# Reading the interface of a minibinder, one replacement after another

The target is a bacterial pyruvate/ketoisovalerate oxidoreductase catalytic domain-containing protein.

Target sequence: MTETTNLIFAGVGGQGVLLIAELTARAAVRAGFDVKQTEVHGVSQRGGSVESHVRFGPEVHSPLVIAGQADVVIGLEKLEGLRYASFVNPQSGTLLINDHEIIPGSVANAAERYPHHALDFLRAKGLKVVALPASQCARDLGDGRIANVIMLGAMSALLPRTPKEVWLATLNERIPEKHRALNLKAFETGRMSLTLPFAPSRREERREREGVGDG

Starting binder sequence: NEDEDERIEKIYELVYDYLKENYPDYDVDDIDDELKEKVIDFLEEHGIYGVSKSIIEFILITLFSALKLF

In silico complex, binder last:
């Protein structure tokens, strides 16, 4: 059986989508896999959609992920992640979304409520959806631009065939020394978020407890 | 509040059924202003007003993904 891992990275220009796709491809090569990668840009490169496909396994013949076959779709921006949600394998895949900020329920407006309900709707249909406040975590660490590496760390926890030390070595090799310590901390922060129970001390208590995490 | 959350949940379910019946072969790449206007008109026919085109886009992206998956 040839087991290929299929990944889609989505966001908007300036969010570092291509960097984390590159880091993933490099990590997969370091782990000994055959890797194919492609980049797809929207009609306009200024502020437009950015998507990248990375596939890796023992033998990979094409860079493009087929709809319904992605093991992870990672969205650095919520709408762009939702745009590719249909690529997720509905039985085994994960939609991993940067939820820019946890919004208090008492002050949320319609522009924030509708996207939140979108994730819940997909969960109710059976899709595995993981949402992280990576942009807020990045600001708390001192630089909002590392939200992409926080999301990469989270994704790495979903990819057991690429061990943690491979990711760390890849970051050390690719990230300039000036920025390395912060990016390594961002990666660890994101990876740890997938291993911790839900505990949102700043959010209002949700009325549903069964099978529902903080979205 | 719970009334607004229930309203939003109803909007998602109404539009999902509408798309399943009238646009079963559409996907996220087929979303345009004409479709958004038709969905707004549909919601208004059901007494639901004030949903902006940008909100309709979020709804449509989600629902076409759900239709393709399930």
């Amino acid at each position: 059986m040839t087991e290929t891992t299929n990944l889609i990275f989505a966001g908007v220009g300036g969010q570092g989508v291509l960097l984390i796709a590159e880091l993933t491809a490099r990590a997969a090569v370091r782990a000994g896999f055959d890797v194919k990668q492609t980049e797809v840009h929207g009609v306009s490169q200024r502020g437009g959609s950015v998507e990248s496909h990375v596939r890796f396994g023992p033998e990979v013949h094409s860079p493009l992920v087929i709809a319904g076959q992605a093991d992870v779709v990672i969205g650095l921006e919520k709408l762009e992640g939702l745009r590719y949600a249909s690529f997720v394998n509905p039985q085994s895949g994960t939609l991993l979304i940067n939820d820019h900020e946890i919004i208090p329920g008492s002050v949320a407006n319609a522009a924030e409520r509708y996207p939140h309900h979108a994730l819940d709707f997909l969960r109710a249909k059976g899709l595995k959806v993981v949402a992280l406040p990576a942009s807020q975590c990045a600001r708390d660490l001192g630089d909002g631009r590392i939200a992409n590496v926080i999301m990469l760390g989270a994704m790495s926890a979903l990819l057991p065939r690429t061990p943690k030390e491979v990711w760390l070595a890849t970051l050390n090799e690719r990230i300039p020394e000036k920025h390395r310590a912060l990016n390594l901390k961002a990666f660890e922060t994101g990876r740890m978020s997938l291993t911790l129970p839900f505990a949102p001390s700043r959010r209002e208590e949700r009325r549903e407890r069964e099978g529902v995490g903080d979205g | 509040n719970e009334d607004e959350d229930e309203r939003i949940e109803k909007i998602y379910e109404l539009v999902y059924d509408y798309l399943k019946e009238n646009y079963p072969d559409y996907d996220v790449d087929d979303i345009d202003d004409e479709l958004k206007e038709k969905v707004i008109d549909f919601l208004e026919e059901h007494g639901i007003y004030g949903v902006s085109k940008s909100i309709i886009e979020f709804i449509l992206i989600t629902l076409f993904s759900a239709l393709k998956l399930f």

All structures and changes in binding described here are computed predictions, not measurements.

## Helices 1 and 3 at the target surface

Problem: What happens when the starting binder takes V51Y in a loop and S65Q in helix 3?

Solution: The pair is computed to be unfavorable, so the starting design remains the template, the best design so far. Y51 gains a hydrogen bond to target Y114. Q65 trades serine's hydrogen bond to the backbone of target L82 for bonds to R83 and S86. Extra hydrogen bonds evidently guarantee nothing, though either replacement could be responsible.

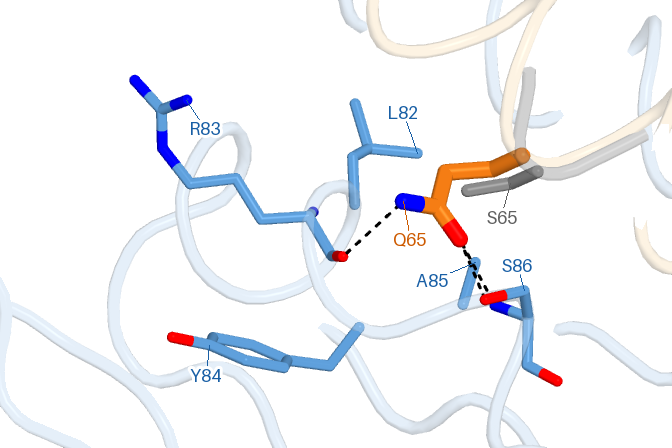
S65Q beside target L82 through S86, with the old side chain gray, the new one orange and target residues blue. These views use one predicted model apiece and draw its polar contacts as dashes; only those that persist from model to model count as bonds in the text.

Problem: How does E9S, in helix 1, fare?

Solution: It is computed to be neutral, and the template keeps E9. Glutamate rests against target H117, whereas serine hydrogen-bonds to it, perhaps an even exchange.

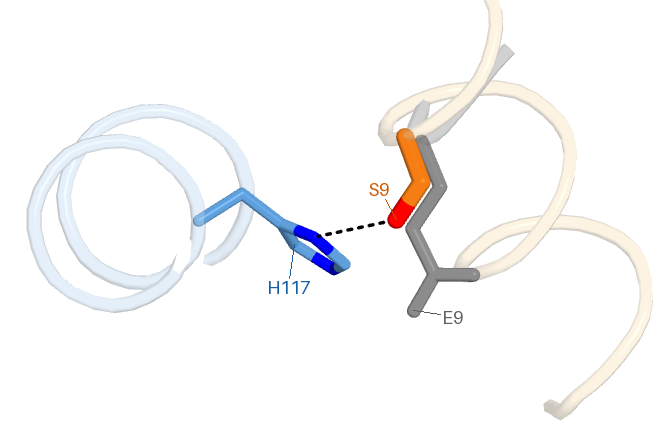
E9S beside target H117.

Problem: What follows from I55Q and S65A, both in helix 3?

Solution: Together they are computed to be favorable, and both enter the template. Q55 stays against target Y114 but loses isoleucine's contact with A110. A65 gives up the hydrogen bond to target L82 while remaining against S86, and binder F70 reaches target P90. Alanine suits a helix and glutamine tolerates solvent, but this trial cannot divide the credit.

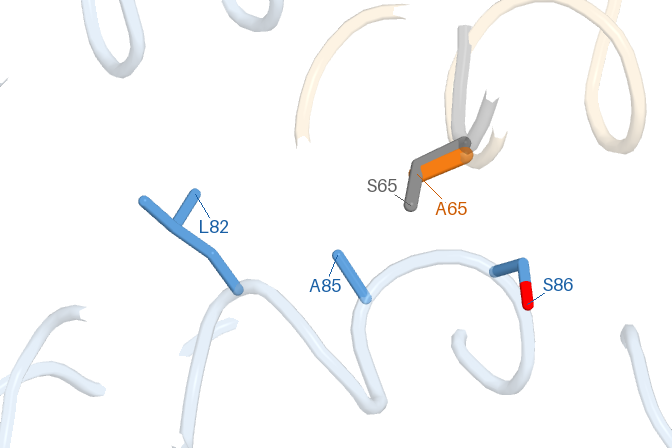
S65A with target L82, A85 and S86.

Problem: What do F58L and K68D do in the same helix?

Solution: The computed effect is neutral, and neither is kept. Like phenylalanine, L58 meets target L79 and P115, and it adds Y114, suggesting that another sizable hydrophobic residue can serve here. Binder position 68 lies against target S86 with either charge.

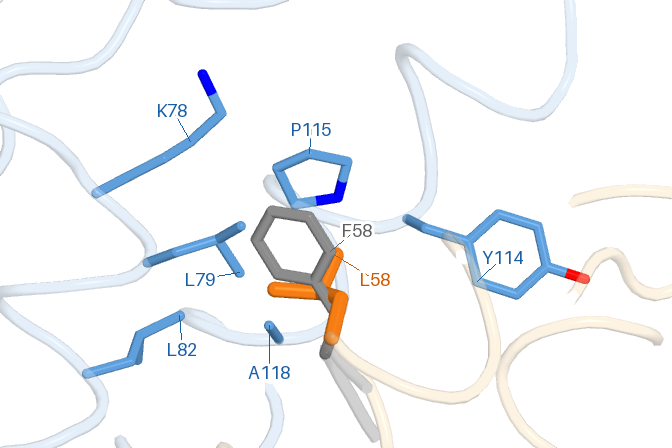
F58L among target L79, L82, Y114 and P115.

## The binder's C-terminal end

Problem: What comes of shortening a side chain near the end of helix 3 with L69V?

Solution: This replacement is computed to be unfavorable, so L69 stays. Valine still meets target S86 and P90 but falls short of L127, while binder F70 exchanges target P90 for G126. Leucine's shape may help seat its neighbor as well as itself.

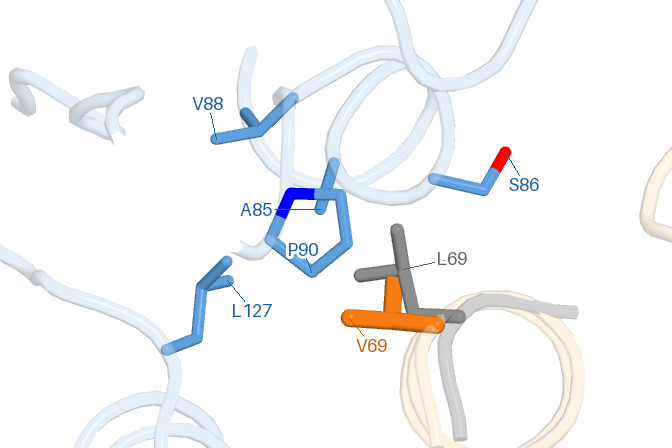
L69V near target S86, P90 and L127.

Problem: And L69I, which changes shape without changing size?

Solution: It too is computed to be unfavorable and is dropped. Isoleucine retains target S86, P90 and L127, yet binder F70 again loses target P90. Valine and isoleucine both branch next to the backbone, so branching is a likelier shared cause than size.

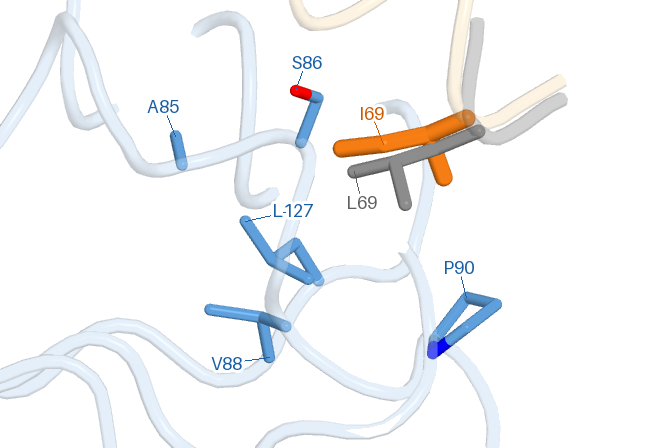
L69I near target S86, P90 and L127.

Problem: How does the template respond to R7L in helix 1 and F70L at the chain's end?

Solution: The pair is computed to be strongly unfavorable and is discarded. R7 only grazes target Y114, and L7 makes no lasting contact. The larger structural change is at binder position 70, where the ring lies against target P90, K125 and L127 but leucine merely brushes K125. Binder L69 also loses target P90. The missing ring is the likelier cause, although it is not tested alone.

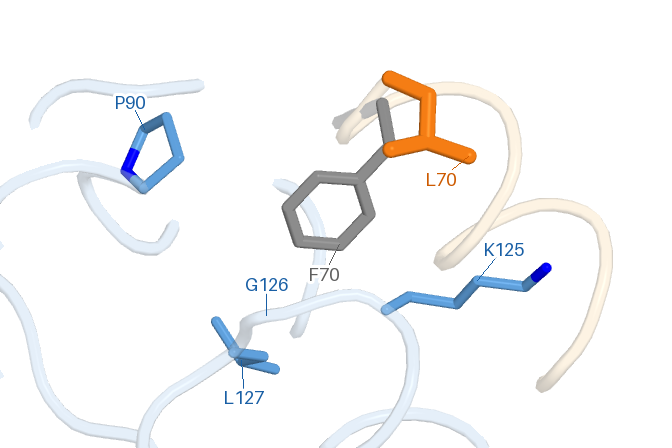
F70L with target P90, K125, G126 and L127.

## Around target F121, Y114 and L79

Problem: What if helix 3 takes Q55I and A66M?

Solution: The result is computed to be strongly unfavorable, leaving the template unchanged. I55 regains target A110. Where A66 touches target F121, methionine extends to L122 and K125 as well. Meanwhile binder Y16 loses target K125, and binder L69 and F70 lose target P90. Methionine may be crowding its neighbors, though Q55I may share the blame.

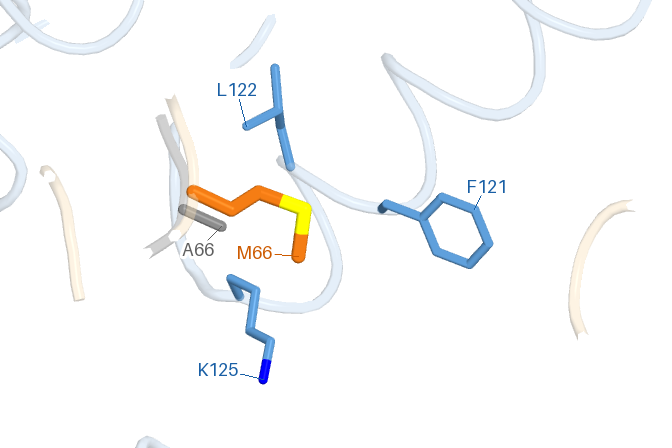
A66M with target F121, L122 and K125.

Problem: What is the effect of Y16A in helix 1?

Solution: It is computed to be unfavorable, and Y16 is retained. Tyrosine leans on target F121 and K125, while alanine holds no persistent contact. Binder Y12 also loses target A118 and its hydrogen bond to the backbone of Y114. A new contact between binder E4 and target R113 apparently cannot make up for the ring.

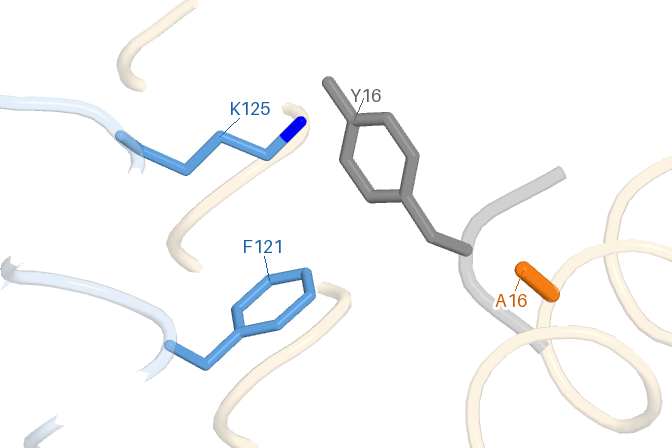
Y16A beside target F121 and K125.

Problem: Does removing a single carbon from helix 3, with I59V, matter?

Solution: The replacement is computed to be favorable and joins the template. Both side chains touch target Y114, so the contacts do not explain the gain.

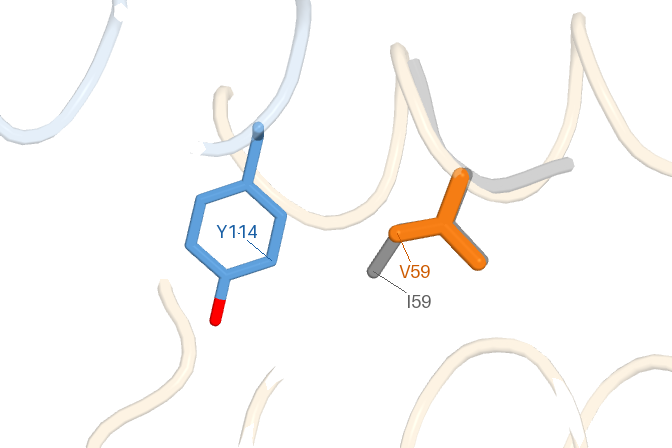
I59V beside target Y114.

Problem: What happens with F58N, one position earlier?

Solution: Asparagine is computed to be unfavorable, so F58 stays. The ring spans target L79, L82 and P115, whereas N58 reaches only L79. A short polar amide probably covers this hydrophobic patch poorly.

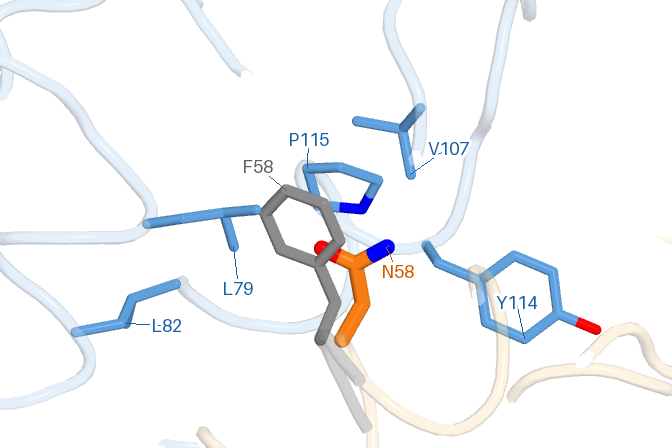
F58N among target L79, L82 and P115.

Problem: What does Q55I do on its own?

Solution: Alone, it is computed to be unfavorable, and the template keeps glutamine. Either residue meets target Y114, but with isoleucine, binder A65 loses target A85 and binder F70 loses target P90. This trial isolates a preference for Q55, which may influence how the far end of helix 3 settles.

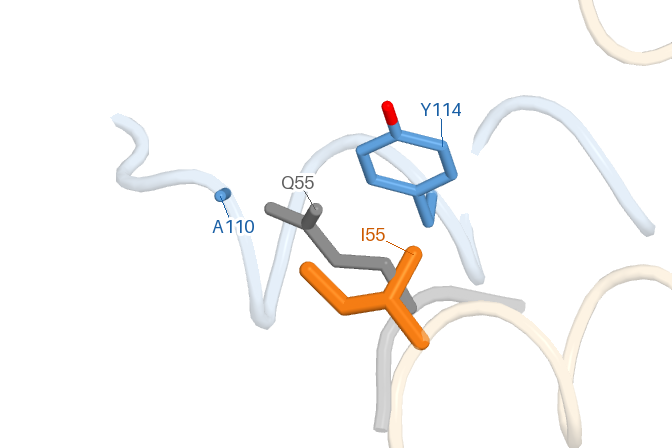
Q55I near target A110 and Y114.

Problem: How about L63V, farther along helix 3?

Solution: The computed outcome is essentially unchanged, and L63 remains. Valine preserves the contact with target F121, which may be enough here. Binder F70 gains target G126, while binder V28 loses target R83.

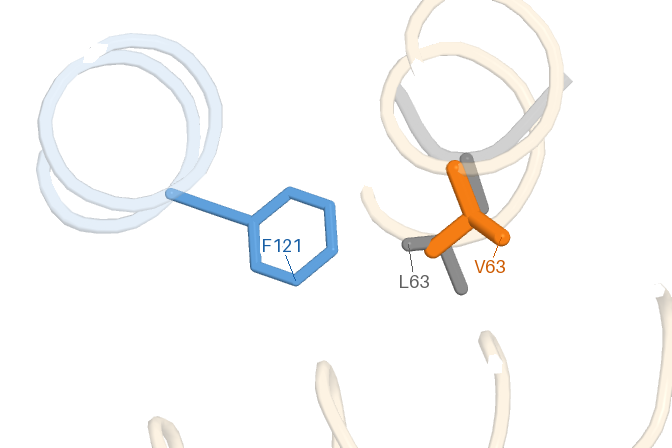
L63V beside target F121.

Problem: What results from combining Y16E in helix 1 with V59F in helix 3?

Solution: The combination is computed to be strongly unfavorable and is set aside. E16 forms a salt bridge with target K125 in place of the ring's packing against F121 and K125. F59 meets target P115 instead of Y114, and the binder shifts. Binder D5 loses its salt bridge to target R113, and binder I8 leaves target R113 and Y114. Lost aromatic surface at 16, added bulk at 59, or both could be responsible.

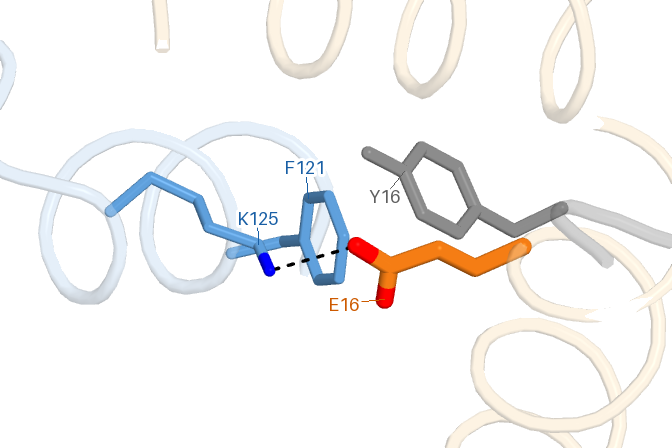
Y16E beside target F121 and K125.

Problem: Suppose helix 1 gives up a hydroxyl through Y12F and helix 3 acquires one through F58Y. What then?

Solution: This pair is computed to be strongly favorable, and both replacements pass into the template. F12 loses the hydrogen bond to the backbone of target Y114 but keeps H117, A118 and F121. Y58 covers target L79, L82 and P115 just as phenylalanine does. A hydroxyl may be costly to bury at 12 and easier to accommodate at 58, but the contacts neither explain the gain nor assign it to either replacement.

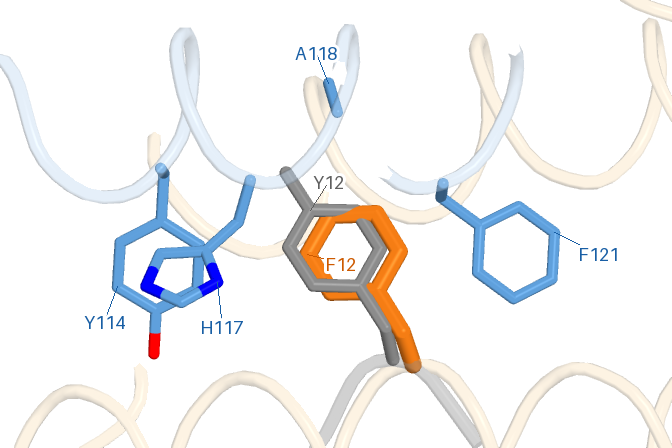
Y12F with target Y114, H117, A118 and F121.

## The flanks of the interface and beyond

Problem: What do K10R in helix 1 and F64L in helix 3 change?

Solution: They are computed to be neutral and are not adopted. Neither position engages the target consistently, before or after, which probably accounts for the indifference. Binder Q55 picks up target A111 without evident benefit.

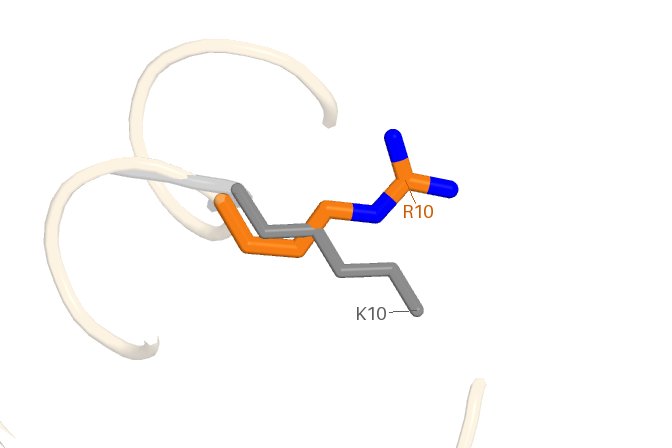
K10R, with no target residue close enough to be drawn.

Problem: How does helix 3 take to Q55V with A65L?

Solution: The pair is computed to be strongly unfavorable, and the template stands. There Q55 meets target Y114, and A65 sits against target A85 and S86. The variant cannot be placed reliably on the target, so its contacts are unknown. Leucine may be too large for position 65, although losing Q55 could also contribute.

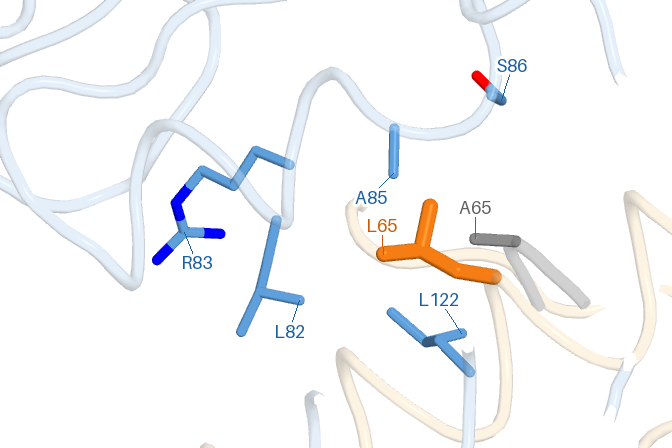
A65L with target L82, R83, A85 and S86.

Problem: What about E9D in helix 1 together with D25N in a loop?

Solution: Computed binding is about the same, and neither is carried forward. D9 replaces glutamate's packing against target H117 with a hydrogen bond, as serine does. Binder position 25 has no sustained contact in either form.

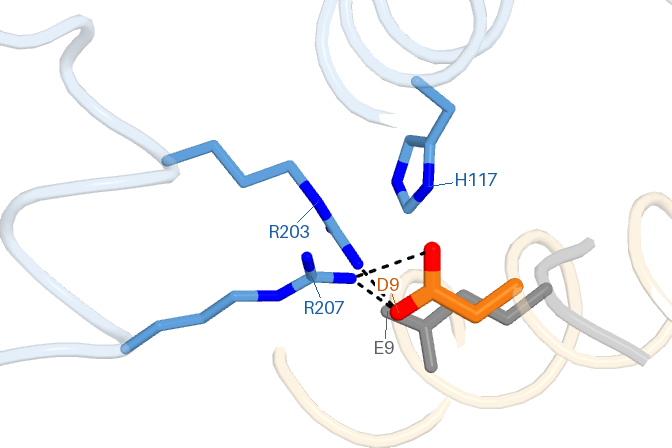
E9D with target H117, R203 and R207.

## The whole interface

The best design carries Y12F, I55Q, F58Y, I59V and S65A. Relative to the start it is computed to be strongly favorable, and its interface is predicted with confidence.

Final binder sequence: NEDEDERIEKIFELVYDYLKENYPDYDVDDIDDELKEKVIDFLEEHGIYGVSKSQIEYVLITLFAALKLF

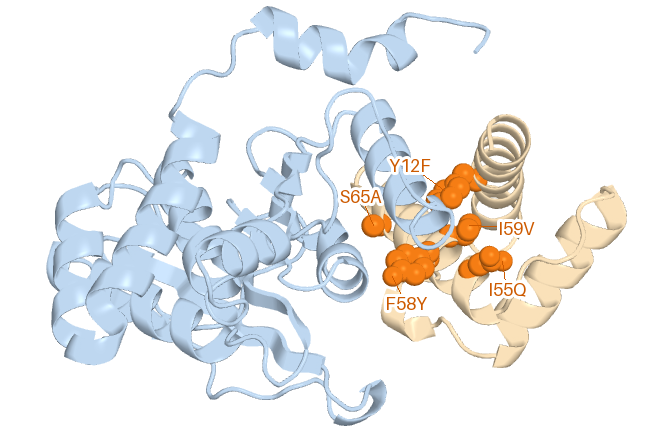
The final complex, with the target pale blue, the binder pale orange and side chains that differ from the start as orange spheres.

On binder helix 1, the predictions favor aromatic rings: F12 against target H117, A118 and F121, and Y16 against target F121 and K125. Binder D5 and I8 engage target R113 and H117, though neither is varied. Binder position 9 accepts several polar side chains.

On helix 3, they favor a large side chain with hydrophobic surface at 58 to cover target L79, L82 and P115, with Y58 best in the company of F12. Beside target Y114, the binder does better with glutamine at 55 and valine at 59 than with isoleucine at either. Binder I61 and T62 add packing but are untested. Alanine appears to suit 65 and 66, on evidence from paired replacements only. Binder L69 and F70 complete the interface at target P90 and L127.

The predictions argue against a short polar residue at 58, loss of the ring at 16, and branching next to the backbone at 69. Less directly, they discourage bulk at 59, 65 or 66 and loss of the ring at 70. Overall, they favor preserving the fit of the hydrophobic side chains over adding hydrogen bonds or salt bridges at its expense.